Scientist: The target is a bacterial phage tail protein, with the sequence MSTYFGQNTGSALAANGTECTIGQMTLVASKRCVGLPANGQLLSISSNTALFSLLGTTYGGNGTSTFALPDMRASTPNNMTWCICDSGIFPSAR

The starting minibinder is SHEIRKKLKEIKKILKEVGEENKDLKKVAESVNLEPILFHPDPILRRRSAENWKNFFKNKLKELGGKLSKKIKKKLKKIEKIYDEIIEILSQ

Co-folded model of the target and the binder:
């Protein structure tokens, strides 16, 4: 049984993964993300309303159905990934 | 704050009315997330959340304007106004 690796969630870790604070960006020494790689991709607003609340259309998208993640690839060291939490909790949520 | 909670309840009520009156907006009204405006620990991000949702409704009004009844347009504009009040409070 594996242990959790998250230290920035502000909450208890889930049994089969790590919990993170939605919108938190983390540089990890892995190609795998707890959330999504920050590669500038478009996301649906209706499926990612918490991320949209925080990001809006700052990084792109049409603002009625889509928004974009930041593209951090130019700032990413070898064998590391900038990740953004897309499903988790807010630190002060009940 | 209590004032912000009251204004968000008003927005929720209007969204419910809009979703009941217009099938195209029902799913939109159900997808709105007001939690970050209340609960994000960073006050700058609470304000940003309100701005992002205000702009969402502003953009929806532009996108669908000709298809929306005058009653629905008025309700969406009222939502924008309430977001402006919230943003002003969060800018203090």
């Amino acid at each position: 049984m594996s242990t959790y690796f998250g230290q920035n969630t502000g909450s208890a870790l889930a049994a089969n993964g790590t919990e993170c604070t939605i919108g938190q960006m983390t540089l990890v020494a892995s190609k795998r993300c707890v959330g999504l790689p920050a590669n500038g991709q478009l996301l649906s607003i209706s499926s990612n309303t918490a991320l949209f609340s925080l990001l809006g259309t700052t990084y792109g998208g049409n603002g009625t159905s889509t928004f974009a993640l930041p593209d951090m690839r130019a700032s990413t060291p070898n064998n590391m990934t900038w990740c953004i939490c897309d499903s988790g909790i807010f630190p002060s949520a009940r | 704050s209590h004032e912000i909670r009251k204004k968000l309840k008003e927005i929720k009520k209007i969204l419910k009315e809009v979703g009941e009156e217009n099938k195209d907006l029902k799913k939109v009204a159900e997808s709105v997330n007001l939690e970050p405006i209340l609960f994000h620990p960073d006050p700058i991000l609470r304000r940003r959340s309100a701005e992002n949702w205000k702009n969402f409704f502003k953009n929806k009004l532009k996108e669908l304007g000709g298809k929306l009844s005058k009653k629905i347009k008025k309700k969406l504009k009222k939502i924008e106004k309430i977001y402006d009040e919230i943003i002003e409070i969060l800018s203090q």

Every structure and binding effect discussed here is computed, not measured.

Does F39H+R48F+S49R make this binder a weaker predicted binder of the target?

Colleague: Yes, far weaker, and no reliable bound arrangement emerges. In the starting binder, F39 only grazes the target's S92, and R48 its S53 and L54. Binder S49, in helix 4, sits against target S53 and hydrogen-bonds to its backbone. Arginine may be too large there, but the substitutions come together, so the blame is unclear. The starting design remains the current lead.

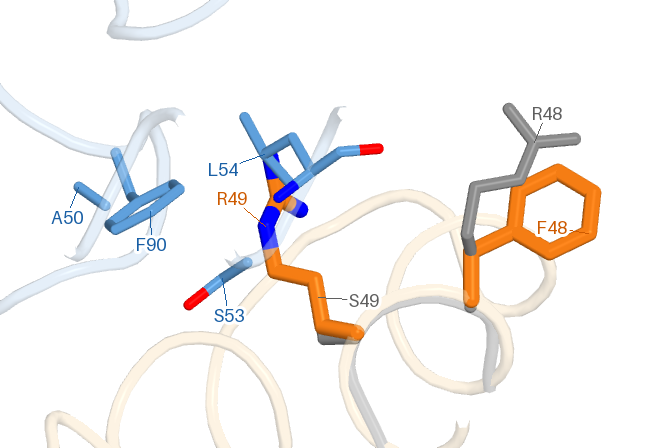
Binder substitutions S49R and R48F laid onto the earlier pose near target A50, S53, L54 and F90, with old side chains gray, new ones orange and target residues blue. These views use one predicted model apiece and draw its polar contacts as dashes; the text goes by what most predictions agree on, which may be fewer bonds.

Scientist: Does the F56Y variant enhance predicted binding to the target?

Colleague: No, predicted binding is essentially unaltered. Binder F56, also in helix 4, rests against the target's I45, F52 and T64, and tyrosine does the same. The ring seems to do the work, with the added hydroxyl finding no hydrogen-bond partner on the target. The current lead keeps F56.

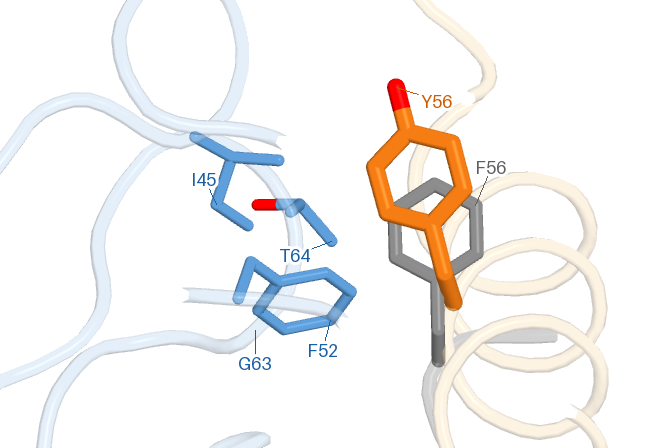
F56Y beside target I45, F52, G63 and T64.

Scientist: How is predicted binding affected by S49E?

Colleague: Very negatively, and the binder has no dependable placement on the target. This time the effect belongs to position 49 alone. The small serine fits close against target S53, where a longer, charged glutamate probably lacks both room and access to water. S49E is dropped.

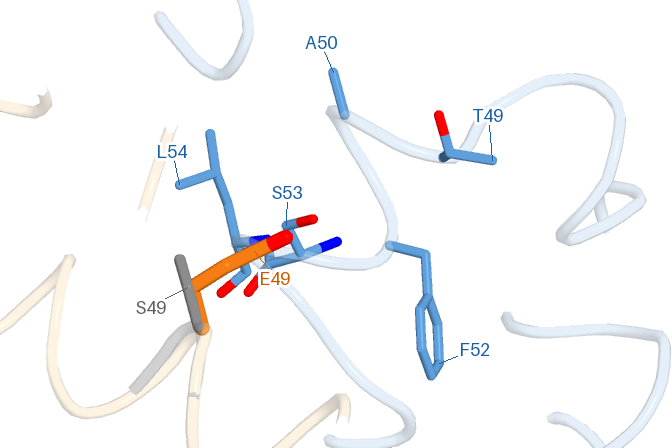
S49E laid onto the earlier pose, with target T49, A50, F52, S53 and L54.

Scientist: I only have budget for variants predicted to improve binding. Does F39H+R48E+K60E qualify?

Colleague: It doesn't; predicted binding falls sharply, and the complex is again uncertain. Binder F39 and R48 make only glancing contact beforehand, but K60 lies against target T64 and hydrogen-bonds to its backbone. Glutamate cannot donate that bond, and the two charge reversals also make helix 4 more acidic. Any of these, or the histidine, could matter. The current lead stands.

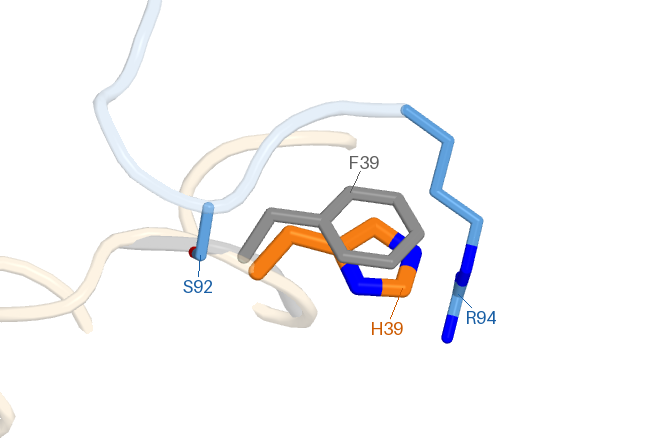
F39H laid onto the earlier pose, near target S92 and R94.

Scientist: Tell me whether P36I+F39T+H40I gains or loses predicted affinity for the target.

Colleague: Neither; predicted affinity is about the same. Binder position 36, in helix 3, keeps its contact with target F90 and trades S53 for A50. T39 now reaches F90, while I40, in the following loop, keeps F90 but gives up L54. Elsewhere, binder S31 leaves target S46, and binder N33 loses its packing and hydrogen bond with target T49. Gains and losses may simply cancel, and none of this is carried forward.

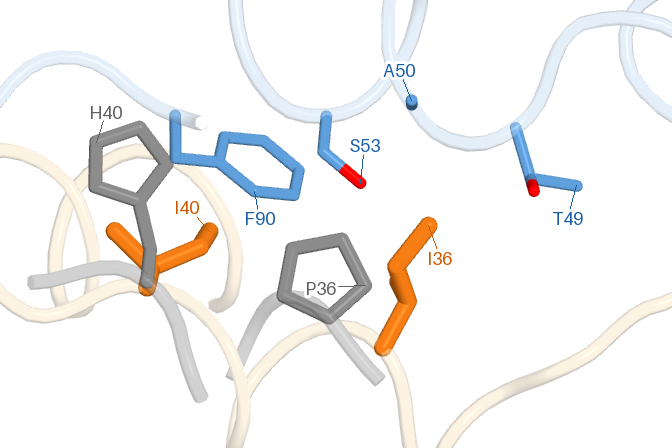
P36I and H40I with target T49, A50, S53 and F90, the old binder laid onto the new pose.

Scientist: Does P36V make this a weaker binder in the predictions?

Colleague: No, a stronger one. Binder P36 touches target S53 and F90, and valine keeps both while adding L54. Its branched, nonpolar side chain plausibly suits the greasy surface of L54 and F90. The predicted gain comes even though binder S49 loses its hydrogen bond to the target's S53 backbone, and binder E63 its bond to target T64. The P36V variant becomes the current lead.

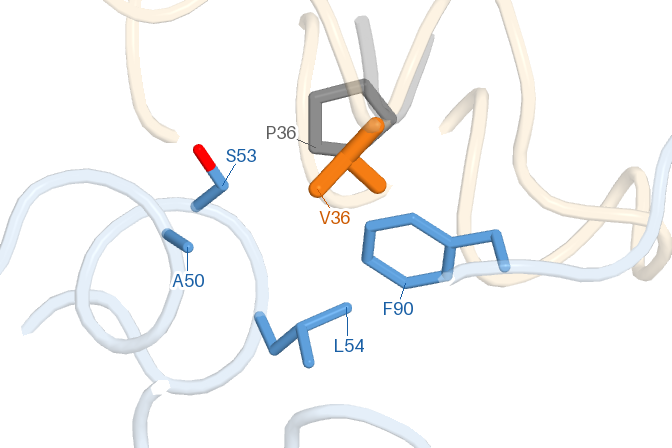
P36V among target A50, S53, L54 and F90.

Scientist: Does the P41K+L45F+K60Q variant enhance predicted binding?

Colleague: No, it greatly reduces predicted binding, and the binder shifts on the target. Binder P41 rests on target P91, whereas lysine finds no lasting partner. Binder L45 has no stable contact, but F45 meets target I45, S46 and T49. Position 60 leaves target T64 for S92 and A93, with glutamine hydrogen-bonding to the A93 backbone. These new contacts apparently belong to a poorer arrangement, though no single substitution can be blamed. The current lead is unchanged.

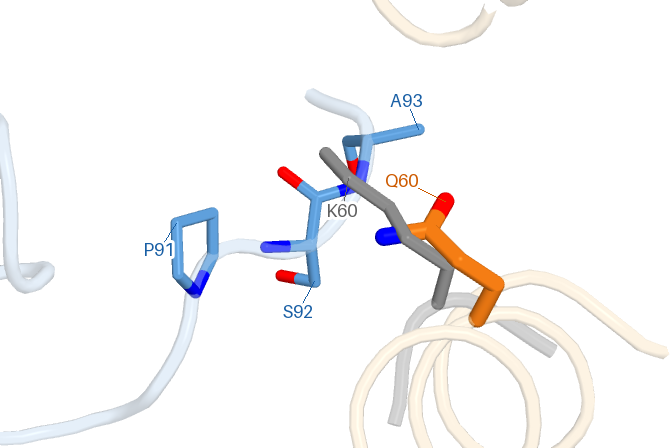
K60Q with target P91, S92 and A93, the old binder laid onto the new pose.

Scientist: How is predicted binding affected by K6R+H40F+F56L?

Colleague: Positively. Binder position 6, in helix 1, has no regular target contact as either residue. H40 touches only target F90, while F40 spreads across S53, L54, F90 and P91. L56 keeps target I45 and F52 but lets go of T64.

Nearby, binder V36 swaps target S53 for T49, binder F39 gains F90, and binder P41 gains S92. The binder's S31 contact with S46 and N33 hydrogen bond to T49 disappear. A nonpolar ring covering a largely hydrophobic patch is an appealing explanation, but this round cannot separate the substitutions. All three enter the current lead.

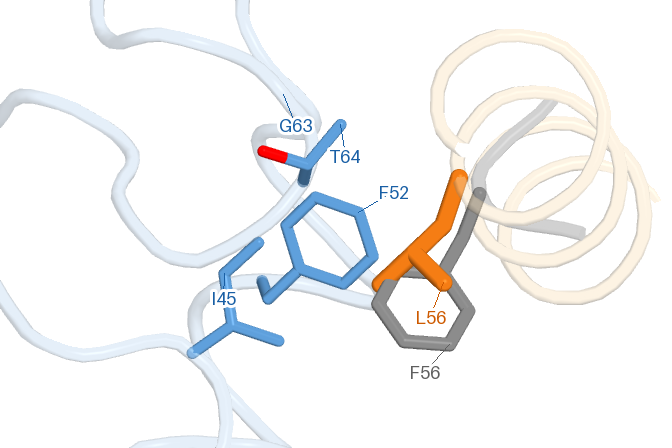
F56L beside target I45, F52, G63 and T64.

Scientist: My budget covers only predicted improvements. Does S49A qualify?

Colleague: It qualifies; predicted binding goes up. In the current lead, binder S49 both touches and hydrogen-bonds to target S53. Alanine gives up the bond but keeps the contact, and binder V36 gains target A50. A close fit seems to matter more here than the hydroxyl does, and alanine also favors a helix. S49A is carried forward.

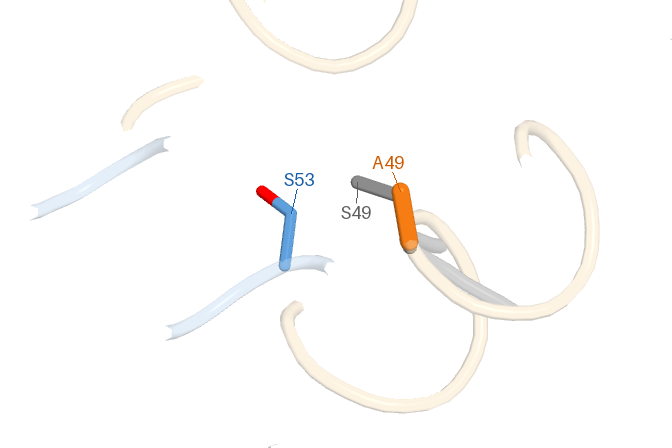
S49A next to target S53.

Scientist: Tell me whether I44V gains or loses predicted affinity.

Colleague: Neither; predicted affinity hardly moves. Binder I44, near the start of helix 4, touches target A93, and the shorter valine no longer reaches the target consistently. That contact appears to contribute little. The current lead keeps I44.

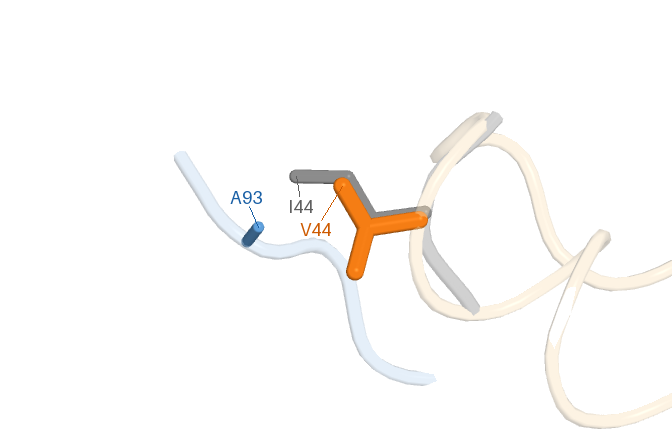
I44V near target A93.

Scientist: Does F40H weaken the binder's predicted hold on the target?

Colleague: Yes, it is far weaker. Binder F40 lies against target S53, L54, F90 and P91, but histidine only brushes the last three. Binder V36 also loses target T49 and A50, and binder F39 loses F90. The binder's S31 contact with S46 and N33 bond to T49 return, and its E35 meets F90, without making up the difference.

This reversal isolates position 40, so F40 matters in the current lead and stays. Histidine's smaller, more polar ring probably covers the patch poorly.

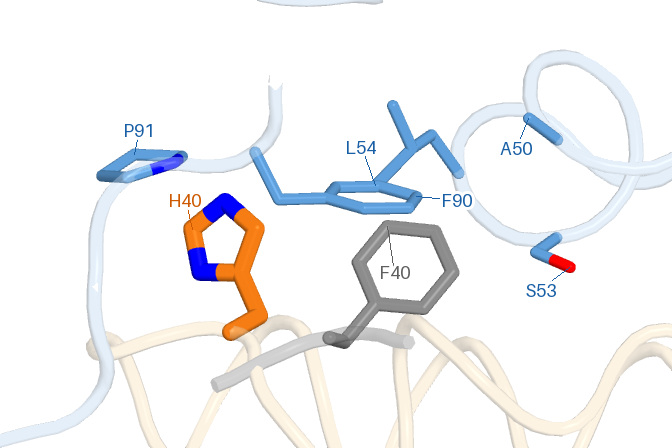
F40H among target A50, S53, L54, F90 and P91.

Scientist: Does the P41N+P43T+I44F variant enhance predicted binding?

Colleague: No, it reduces predicted binding. Binder P41 sits against target F90, P91 and S92, whereas asparagine merely skims P91 and S92. Binder P43 touches target R94 and I44 touches A93, and neither replacement holds a contact. Binder N33 also loses target T49, and binder L45 loses L54. Removing both prolines may loosen the turn into helix 4, though the phenylalanine could contribute too. The current lead stays as it is.

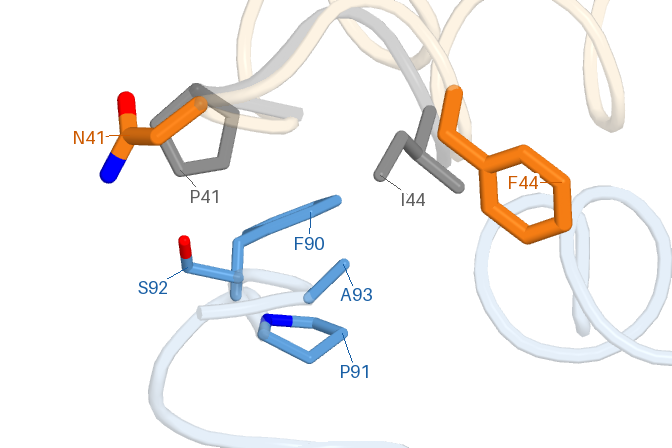
P41N and I44F with target F90, P91, S92 and A93.

Scientist: How is predicted binding affected by A49G?

Colleague: Negatively. Binder A49 nestles against target S53, and glycine scarcely reaches it. Binder R48 and K60 gain hydrogen bonds to the backbones of target L54 and T64, respectively, yet these don't compensate. Glycine likely leaves a gap and makes the helix less stable. Together with the serine and glutamate results, that suggests a space suited to a methyl group. A49 stays.

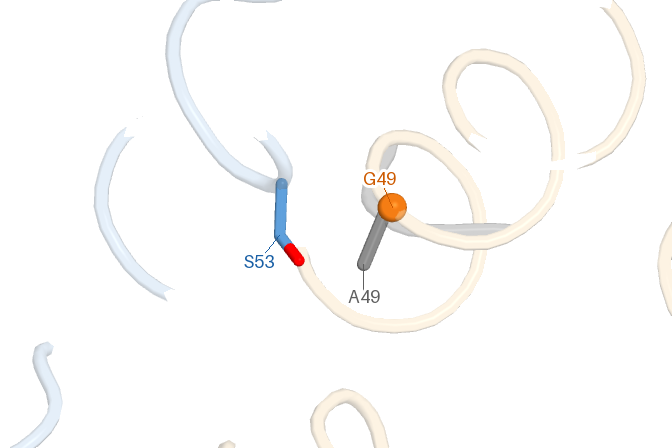
A49G next to target S53.

Scientist: I can only pay for variants with better predicted binding. Does F40S qualify?

Colleague: It doesn't; predicted binding drops steeply. Serine hydrogen-bonds to the backbone of target P91, but the ring's packing on S53, L54, F90 and P91 is gone. Binder V36 loses target T49 and A50, and binder P41 loses P91. Binder S31, N33 and E35 pick up the same contacts as with histidine. A polar bond appears to be a poor exchange for covering this nonpolar surface, so the current lead retains F40.

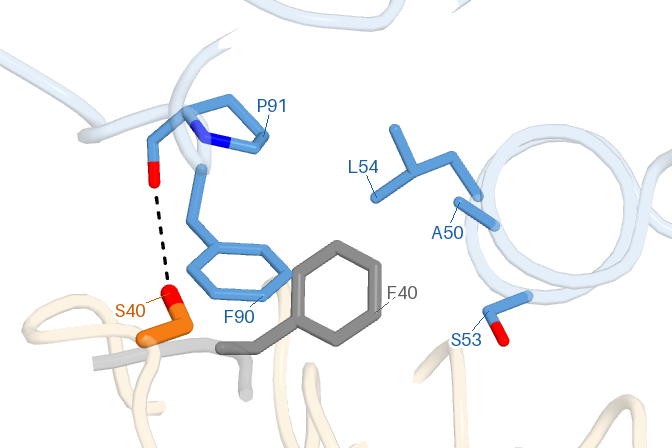
F40S among target A50, S53, L54, F90 and P91.

Scientist: Tell me whether F39H+L45F+N52S gains or loses predicted affinity.

Colleague: It loses a great deal of predicted affinity, and no credible complex results. In the current lead, binder F39 touches target F90, and binder L45 touches L54, P91 and S92. Binder N52 hydrogen-bonds to the backbones of target F52 and S53 and lies against F52 and G56. Serine may be too short for those bonds, phenylalanine too bulky, or histidine too polar. Every variant containing F39H has fared badly, but always with other substitutions present. None of these is kept.

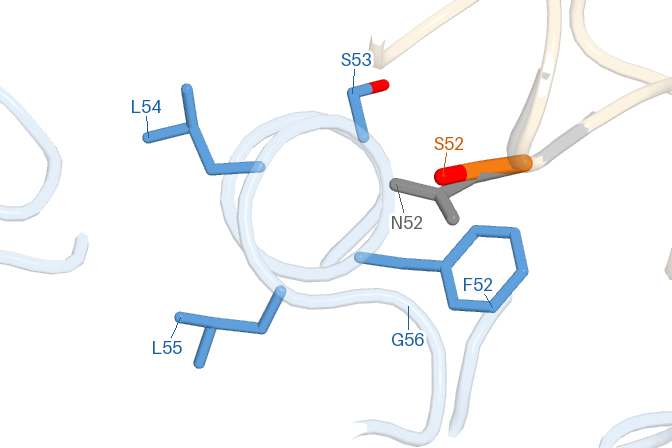
N52S laid onto the earlier pose, with target F52, S53, L54, L55 and G56.

Scientist: Does F39Y make this a weaker predicted binder?

Colleague: No, predicted binding is about the same. Tyrosine at binder position 39 leans on target F90 just as phenylalanine does, so the hydroxyl seems tolerated without helping. The current lead keeps F39.

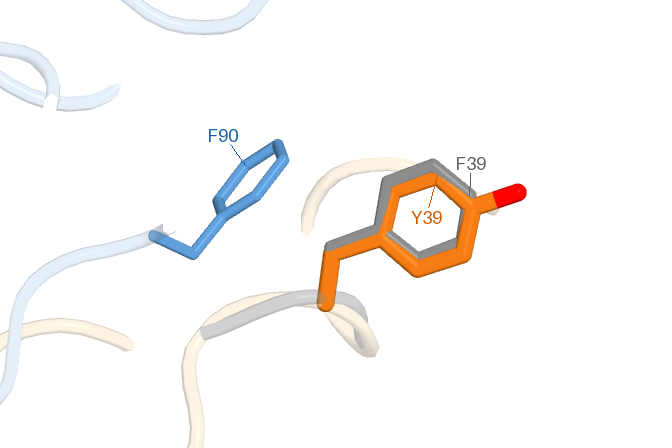
F39Y beside target F90.

Scientist: Which design is best overall?

Colleague: The one carrying K6R+P36V+H40F+S49A+F56L. It is predicted to bind far better than the start, with a confidently modelled interface. Its sequence is SHEIRRKLKEIKKILKEVGEENKDLKKVAESVNLEVILFFPDPILRRRAAENWKNLFKNKLKELGGKLSKKIKKKLKKIEKIYDEIIEILSQ

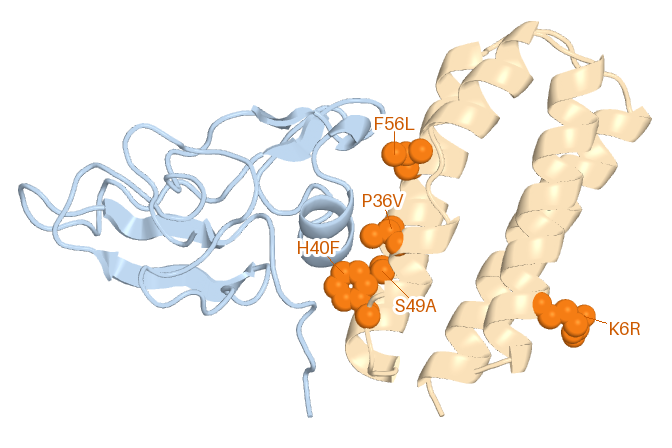
The whole final complex, with the target pale blue, the binder pale orange and side chains that differ from the start as orange spheres.

Scientist: What does this target want from a binder?

Colleague: The predictions favor nonpolar coverage of the target's L54, F90 and P91 and the neighboring helix surface. On the binder, that means phenylalanine at 40, valine at 36 and alanine at 49, tight against target S53. Position 39 accepts either phenylalanine or tyrosine beside target F90.

Binder W53 and L56 cover target I45 and F52, while binder N52 and W53 supply hydrogen bonds around target S53, and binder K60 and E63 meet target T64. Binder P41 through L45 follow the target's tail from F90 to R94. Most of these residues are supported by their modelled contacts rather than by isolated substitutions, and the individual value of L56 and R6 is unknown.

The predictions argue against histidine or serine at binder position 40, and against glycine or a long, charged side chain at 49. More tentatively, they discourage replacing the prolines at 41 and 43. Throughout, they tend to favor close nonpolar packing over an extra hydrogen bond gained at its expense.